A methionine lies partway along a helix of a bacterial Holliday junction resolvase, in a binding site that also takes in acidic side chains and neighboring loops. This enzyme is the target for a ranked series of variants of a helical, 67-residue minibinder.

Target sequence: MGLKSRNKGKTGEREIALIVSDLTGWTVRRKVRQLDGESDLEGVPGWCIEVKRHATATRGEVSDWWLQATMQATSEKALPVLFYRKDRDEWRAVWALGQQLGVNTAENWLRYEWAIEGSIAAWAAVAREIANLKEAA

Starting binder: MTLQELGSRFYILFIAEEADRDPELRRYAAEMAGIAADYKRTGDRREFLRRMRERGEETLRYVEANR

Modelled complex:
Amino acid sequence: MGLKSRNKGKTGEREIALIVSDLTGWTVRRKVRQLDGESDLEGVPGWCIEVKRHATATRGEVSDWWLQATMQATSEKALPVLFYRKDRDEWRAVWALGQQLGVNTAENWLRYEWAIEGSIAAWAAVAREIANLKEAA
Amino acid sequence: MTLQELGSRFYILFIAEEADRDPELRRYAAEMAGIAADYKRTGDRREFLRRMRERGEETLRYVEANR
């Protein structure tokens, strides 16, 4: 039982790495030797990535995974993004509205209720735009 | 204050350059990151939420005391 769950998680990370590589043109890979609190993927500078692939994903579970992702991102001083997928459903991406749009009361910036949730492609467009703005500066 | 609001405030607090200069804030940030890492490893949601609340409230007390 635990073996299937671990394999599902590893497969999910590899799947996300391929999708993000295709969408961005970056070389994104699953981190093979992850230390506790590190991003699940490498090759996405400025982002701390958490990937959750589970049978279920209730709103409460996703909210808690988002809190986990934001605290992990603190130690890397990076922007958090959560990719999650439940059985029989598509990948979803969660990222911060406040980081994108300057909506910035500290208590709201990273609340799940104030987060953007959408497709991986939507997040990738934002991540590319952020990278382009940094290059132009 | 909800746990989500605490998390949001702490991310902003902990990434600030001023927090890098305060060893106690760095210690609190590391502890909260460790709680998140433990949750990632164990899946114990209830323990994760309990520890986040407890350490978050202690961090707030520290910040208020040194305002």

All structures here are computed, so every effect on binding is a prediction, not a measurement. Each variant is made from, and compared with, the best design so far, called the parent.

## Variant 1: I15L

I15L, in the binder's first helix, comes out behind in the prediction. Ile15 hydrogen bonds through its backbone to the target's Lys77. Leucine could offer the same bond, yet the variant has no reliable pose, so side-chain shape may matter. Ile15 stays.

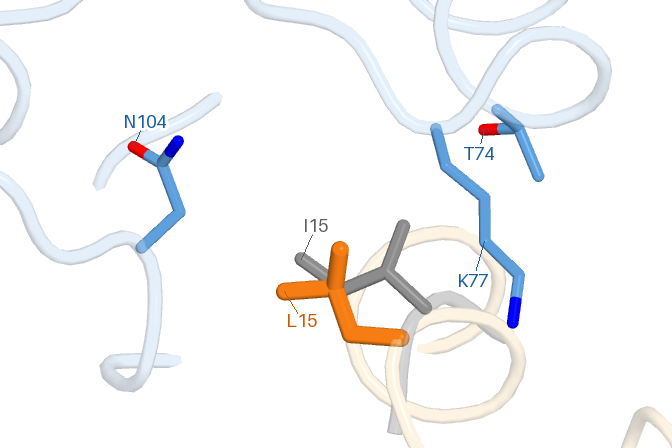
I15L near the target's Thr74, Lys77 and Asn104, with the old side chain gray, the new one orange and target residues blue. Dashes in these pictures mark polar contacts in a single prediction; only those that persist from model to model count as bonds in the text.

## Variant 2: S8G

S8G, also in helix 1, is expected to enhance affinity. Ser8 hydrogen bonds to the target backbone at Ala106, Trp109 and Leu110, whereas glycine only grazes Leu110. Elsewhere, the binder's Gln4 loses contact with the target's Arg111 and Tyr112, while its Arg45 gains contact with the target's Glu61. These changes, mostly losses, do not explain the gain. This variant becomes the parent.

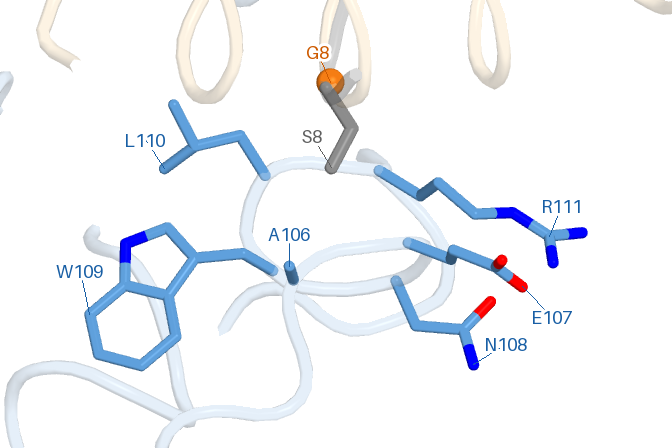
S8G beside the target segment from Ala106 to Arg111.

## Variant 3: F14L

F14L, in helix 1, is inferior by the score. Both side chains rest against the target's Thr74, though the smaller leucine may cover it less well. The binder's Arg45 also loses a hydrogen bond to the target backbone at Gly60. Phe14 is kept.

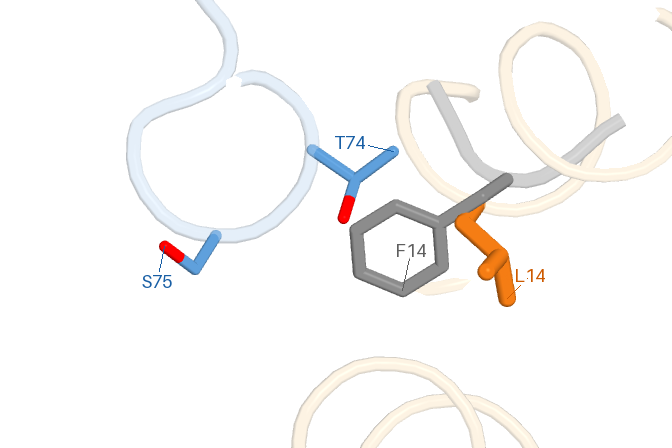
F14L with the target's Thr74 and Ser75.

## Variant 4: R9A

R9A is predicted to be very harmful. In this parent, Arg9 of helix 1 merely brushes the target's Glu107, too little contact to explain why the alanine variant cannot be placed with confidence. Longer-range charge attraction may contribute. Arg9 remains.

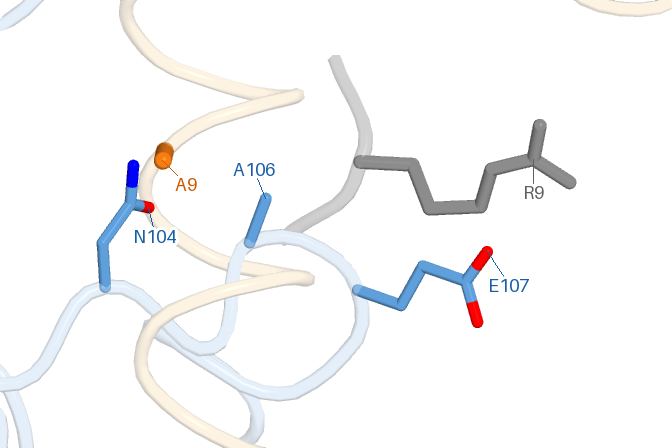
R9A laid onto the parent's pose, near the target's Asn104, Ala106 and Glu107.

## Variant 5: I12R

With I12R, the design falls far behind in the prediction. Ile12, in helix 1, makes a nonpolar contact with the target's Ala106, and the arginine variant has no dependable pose. A long, charged side chain probably suits this spot poorly. The parent stands.

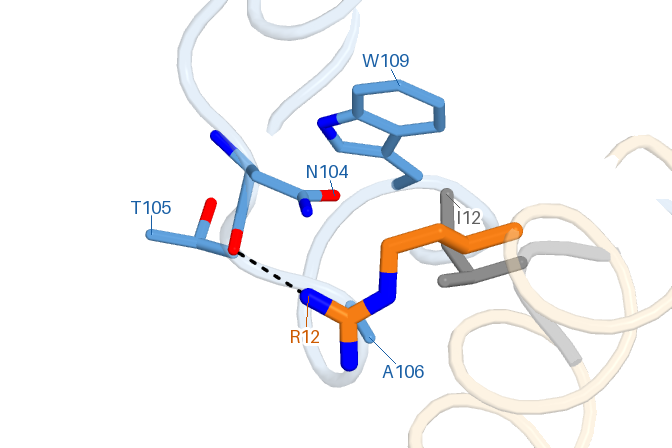
I12R with the target's Asn104, Thr105, Ala106 and Trp109.

## Variant 6: R45E

R45E, in helix 4, is expected to reduce affinity sharply. On the target, Arg45 forms a salt bridge with Asp64, lies against Glu61 and hydrogen bonds to the Gly60 backbone. The variant's placement is uncertain, plausibly because this acidic patch repels glutamate. Arg45 is retained.

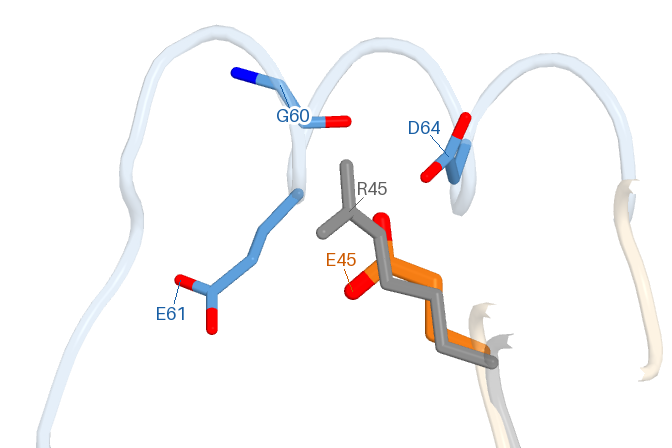
R45E laid onto the parent's pose, with the target's Gly60, Glu61 and Asp64.

## Variant 7: Q4E

By the score, Q4E is far inferior. Gln4, early in helix 1, hydrogen bonds to the target's Ser63, and no convincing pose emerges for the variant. Glutamate has a similar shape but trades a hydrogen bond donor for a negative charge, and either difference could be responsible. Gln4 stays.

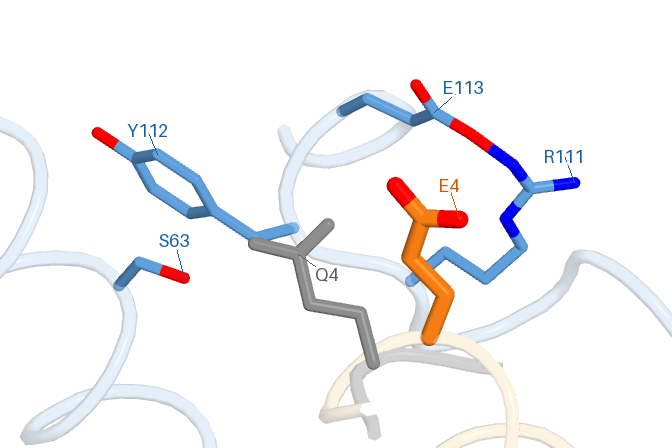
Q4E laid onto the parent's pose, near the target's Ser63, Arg111, Tyr112 and Glu113.

## Variant 8: F14Y

F14Y comes out far behind in the prediction. Tyrosine adds only a hydroxyl to the ring that meets the target's Thr74, yet the binding mode becomes unclear. The polar tip may lack room or a partner. Phe14 carries forward.

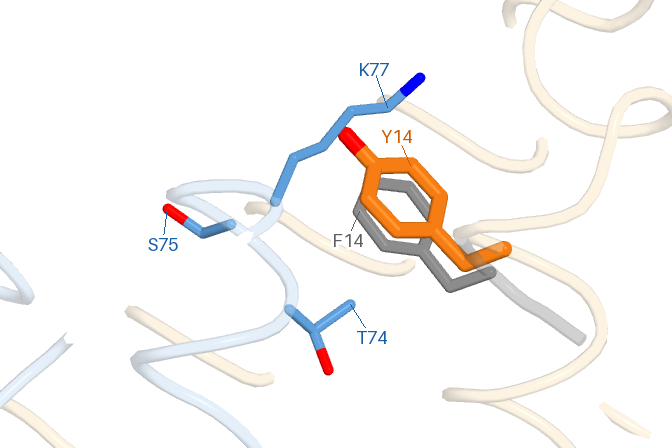
F14Y beside the target's Thr74, Ser75 and Lys77.

## Variant 9: K40Q

A large reduction in affinity is expected from K40Q, in helix 3. Lys40 forms salt bridges with the target's Asp40 and Glu50 and hydrogen bonds to its backbone at Glu38. Neutral glutamine cannot replace those ion pairs, which may be why the variant lacks a trustworthy pose. The substitution is dropped.

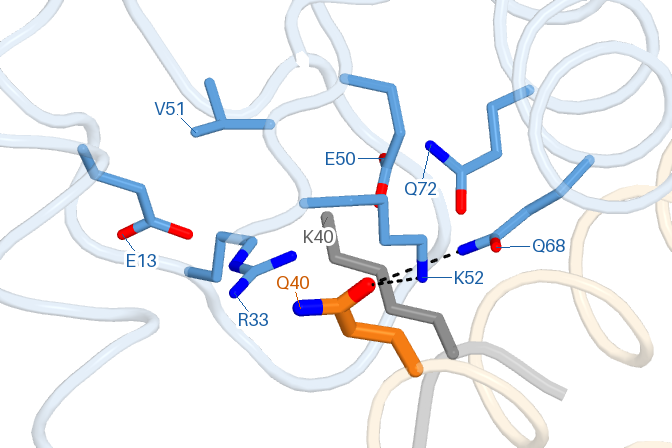
K40Q among target residues including Glu50, Lys52, Gln68 and Gln72.

## Variant 10: F48S

F48S is predicted to be severely harmful. From helix 4, Phe48 covers Asp64, Leu67 and Gln68 on the target helix. The variant cannot be positioned reliably, and small, polar serine would presumably leave that surface uncovered. The parent is unchanged.

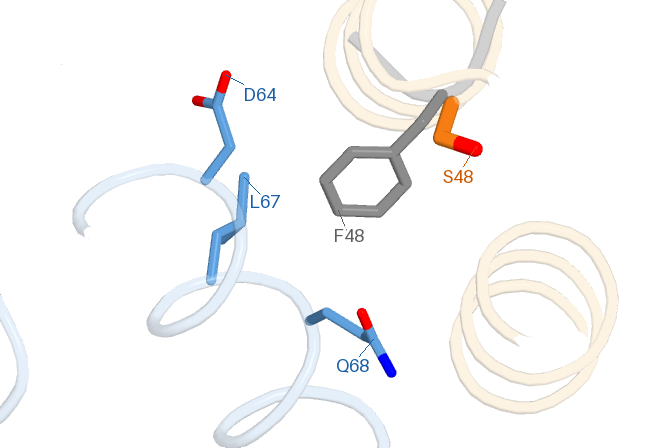
F48S laid onto the parent's pose, with the target's Asp64, Leu67 and Gln68.

## Variant 11: Y11F and I12V

Together, Y11F and I12V in helix 1 are far inferior by the score. Tyr11 nestles among the target's Ala73, Thr74, Pro80 and Leu110 and hydrogen bonds to its backbone at Ala78, while Ile12 meets the target's Ala106. Removing a hydroxyl from one and a carbon from the other leaves the pose in doubt. Neither substitution can be blamed alone, and neither is kept.

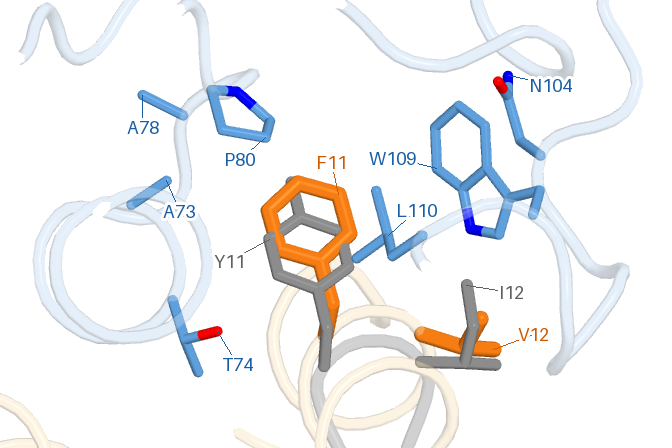
Y11F and I12V with target residues including Ala73, Thr74, Ala78, Pro80 and Leu110.

## Variant 12: L49F

L49F, in helix 4, is expected to reduce affinity greatly. Leu49 sits against the target's Asp64, whereas the variant has no credible placement. A rigid, nonpolar ring is probably a poor neighbor for that carboxylate. The parent keeps its leucine.

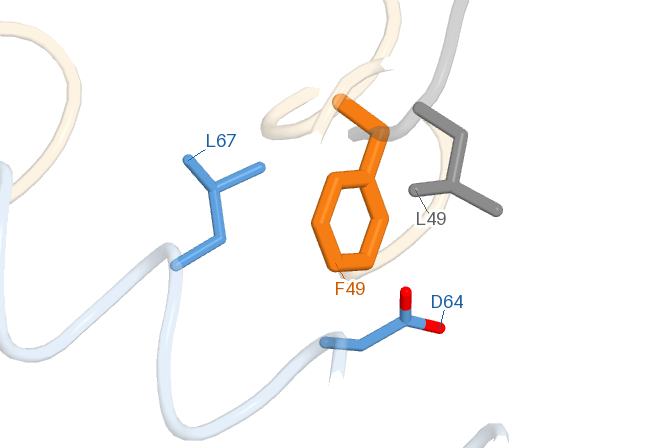
L49F near the target's Asp64 and Leu67.

## Variant 13: Y11L

The prediction puts Y11L far behind. Leucine has neither the ring that fills the space by the target's Pro80 and Leu110 nor a hydroxyl to reach the target backbone at Ala78. The variant's own contacts are uncertain, and either loss could matter. Tyr11 remains.

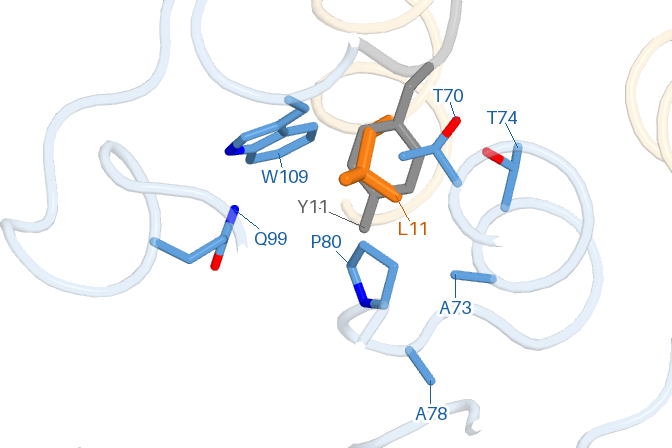
Y11L among target residues including Ala73, Thr74, Ala78 and Pro80.

## Variant 14: F14Q and R45Y

The pair F14Q and R45Y is predicted to be highly harmful. It removes both the ring on the target's Thr74 and the positive charge paired with the target's Asp64, and no secure pose results. Both positions are sensitive in earlier variants, but their shares here cannot be separated. Both substitutions are set aside.

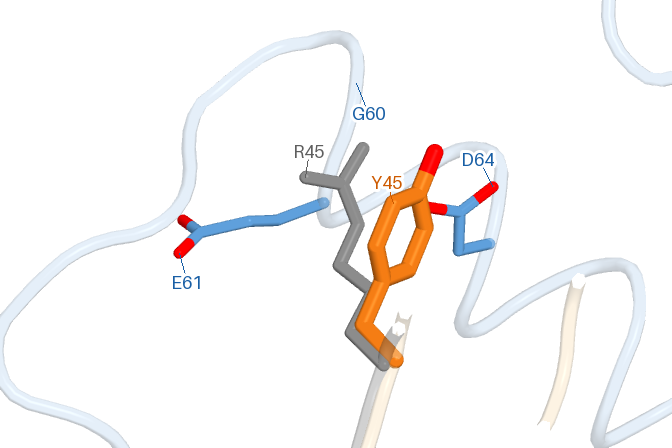
R45Y laid onto the parent's pose, near the target's Gly60, Glu61 and Asp64.

## Variant 15: K40H

K40H is much inferior by the score. Histidine is shorter than lysine and mostly uncharged at neutral pH, so it is unlikely to sustain the salt bridges to the target's Asp40 and Glu50. As with glutamine, the pose is unresolved, which suggests a need for positive charge. The binder keeps Lys40.

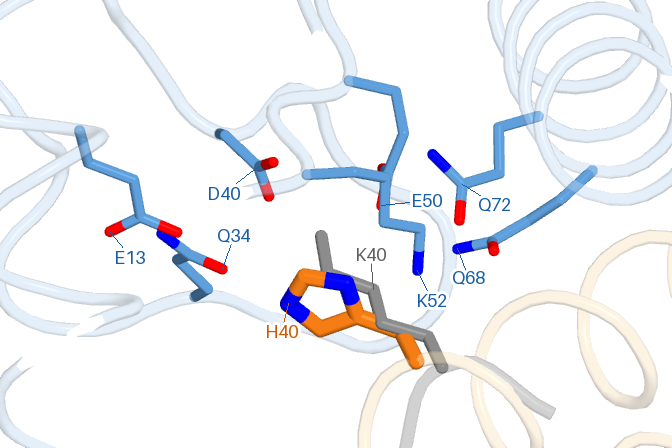
K40H with target residues including Gln34, Asp40, Glu50 and Lys52.

## Variant 16: G8S and A33V

G8S with A33V is expected to enhance affinity greatly. The restored Ser8 hydrogen bonds to the target backbone at Glu107 and Leu110 and rests against Leu110 and Arg111. In helix 3, Ala33 only skims the target's Met71, Thr74 and Ser75, whereas the larger valine settles against its Asp36 and Ser75. The binder's Gln4 also regains the target's Arg111 and Tyr112 and reaches Glu113.

This variant becomes the parent. It differs from the starting binder only by A33V and outranks it too, so valine appears helpful alongside Ser8, perhaps by filling a gap. Whether serine or glycine is the better companion for Val33 is untested.

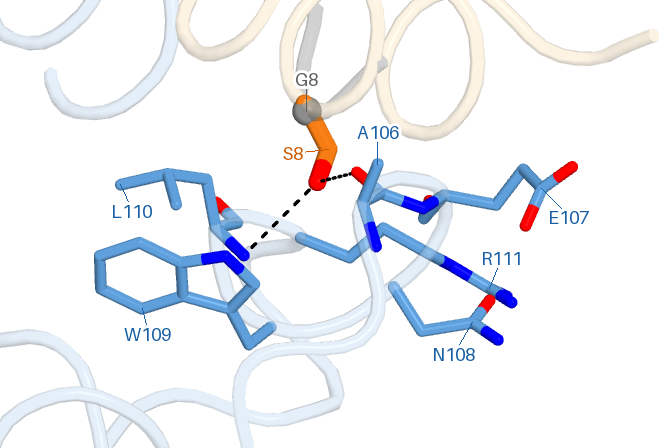
G8S beside the target segment from Ala106 to Arg111.

## Variant 17: A37M

A37M, in helix 3, lands far behind in the prediction. Ala37 lies directly against the target's Asp36, and with methionine there is no well-defined pose. The longer side chain probably does not fit. Ala37 stays.

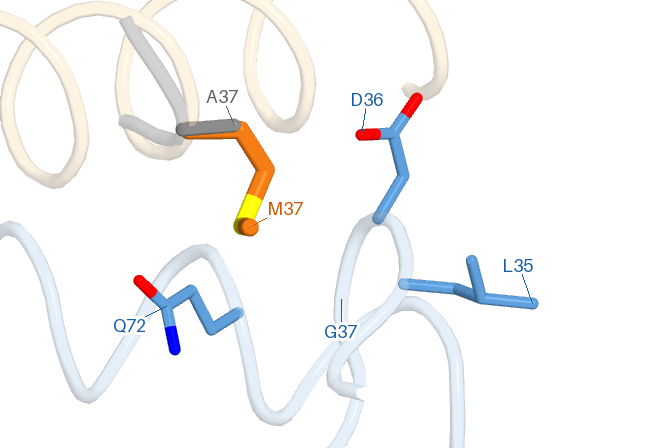
A37M with the target's Leu35, Asp36, Gly37 and Gln72.

## Variant 18: L49R

L49R is predicted to be helpful. Arginine preserves leucine's contact with the target's Asp64 and adds a salt bridge to it. Given the result with phenylalanine, charge and flexibility are likelier explanations than size. This variant becomes the parent.

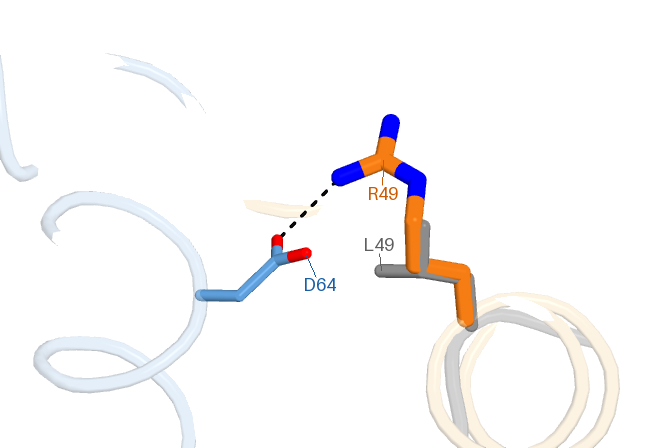
L49R beside the target's Asp64.

## Variant 19: E17R

E17R, in helix 2, is expected to reduce affinity. Glu17 makes only glancing contact with the target's Lys77, and arginine makes no consistent contact with the target. Reversing the charge may turn a weak attraction to that lysine into repulsion. Glu17 is retained.

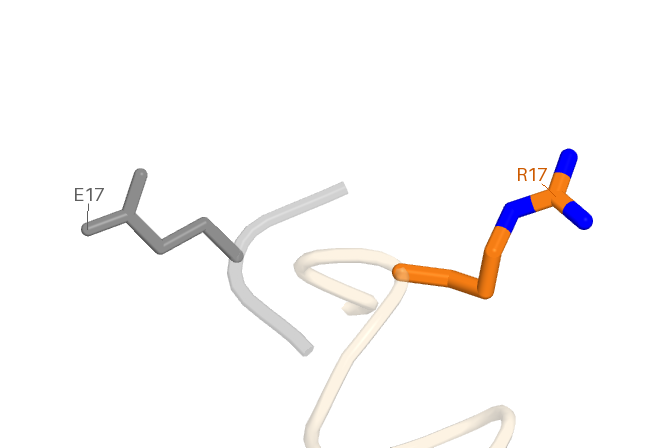
E17R with the parent binder laid onto the variant's pose and no target residue near enough to draw.

## The final design

The best design overall is variant 18, which carries A33V and L49R and comes out far ahead of the starting binder in the prediction. Its interface is modeled with confidence.

Final binder: MTLQELGSRFYILFIAEEADRDPELRRYAAEMVGIAADYKRTGDRREFRRRMRERGEETLRYVEANR

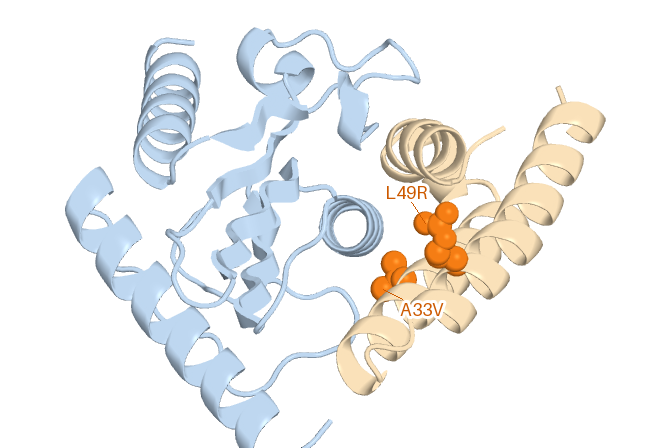
The final complex, with the target pale blue, the binder pale orange and its changed side chains, Val33 and Arg49, as orange spheres.

## What the target wants

The predictions favor positive charge facing the target's acidic patches. The binder's Lys40 pairs with the target's Asp40 and Glu50, Arg45 and Arg49 share the target's Asp64, and Arg9 pairs with the target's Glu107 in the final model.

Along the target helix, they favor aromatic binder residues: Phe48 over Leu67 and Gln68, Phe14 on Thr74, and Tyr11 between that helix and Pro80, bonded to the Ala78 backbone. The binder's Phe10, Met32 and Met52 surround the target's Met71, and its Tyr39 hydrogen bonds to the target's Trp65, though no variant tests these positions.

Elsewhere on the binder, they favor a neutral amide at position 4, isoleucine at 12 and 15, and glutamate over arginine at 17. Near the target's Asp36 the fit appears close, with valine preferred at binder position 33 and alanine at 37.

The changes to avoid, by these predictions, are removing positive charge at binder positions 9, 40 or 45, introducing glutamate at 4 or arginine at 12, replacing the aromatic residues at 11, 14 or 48, and placing a long side chain at 37 or a nonpolar ring at 49.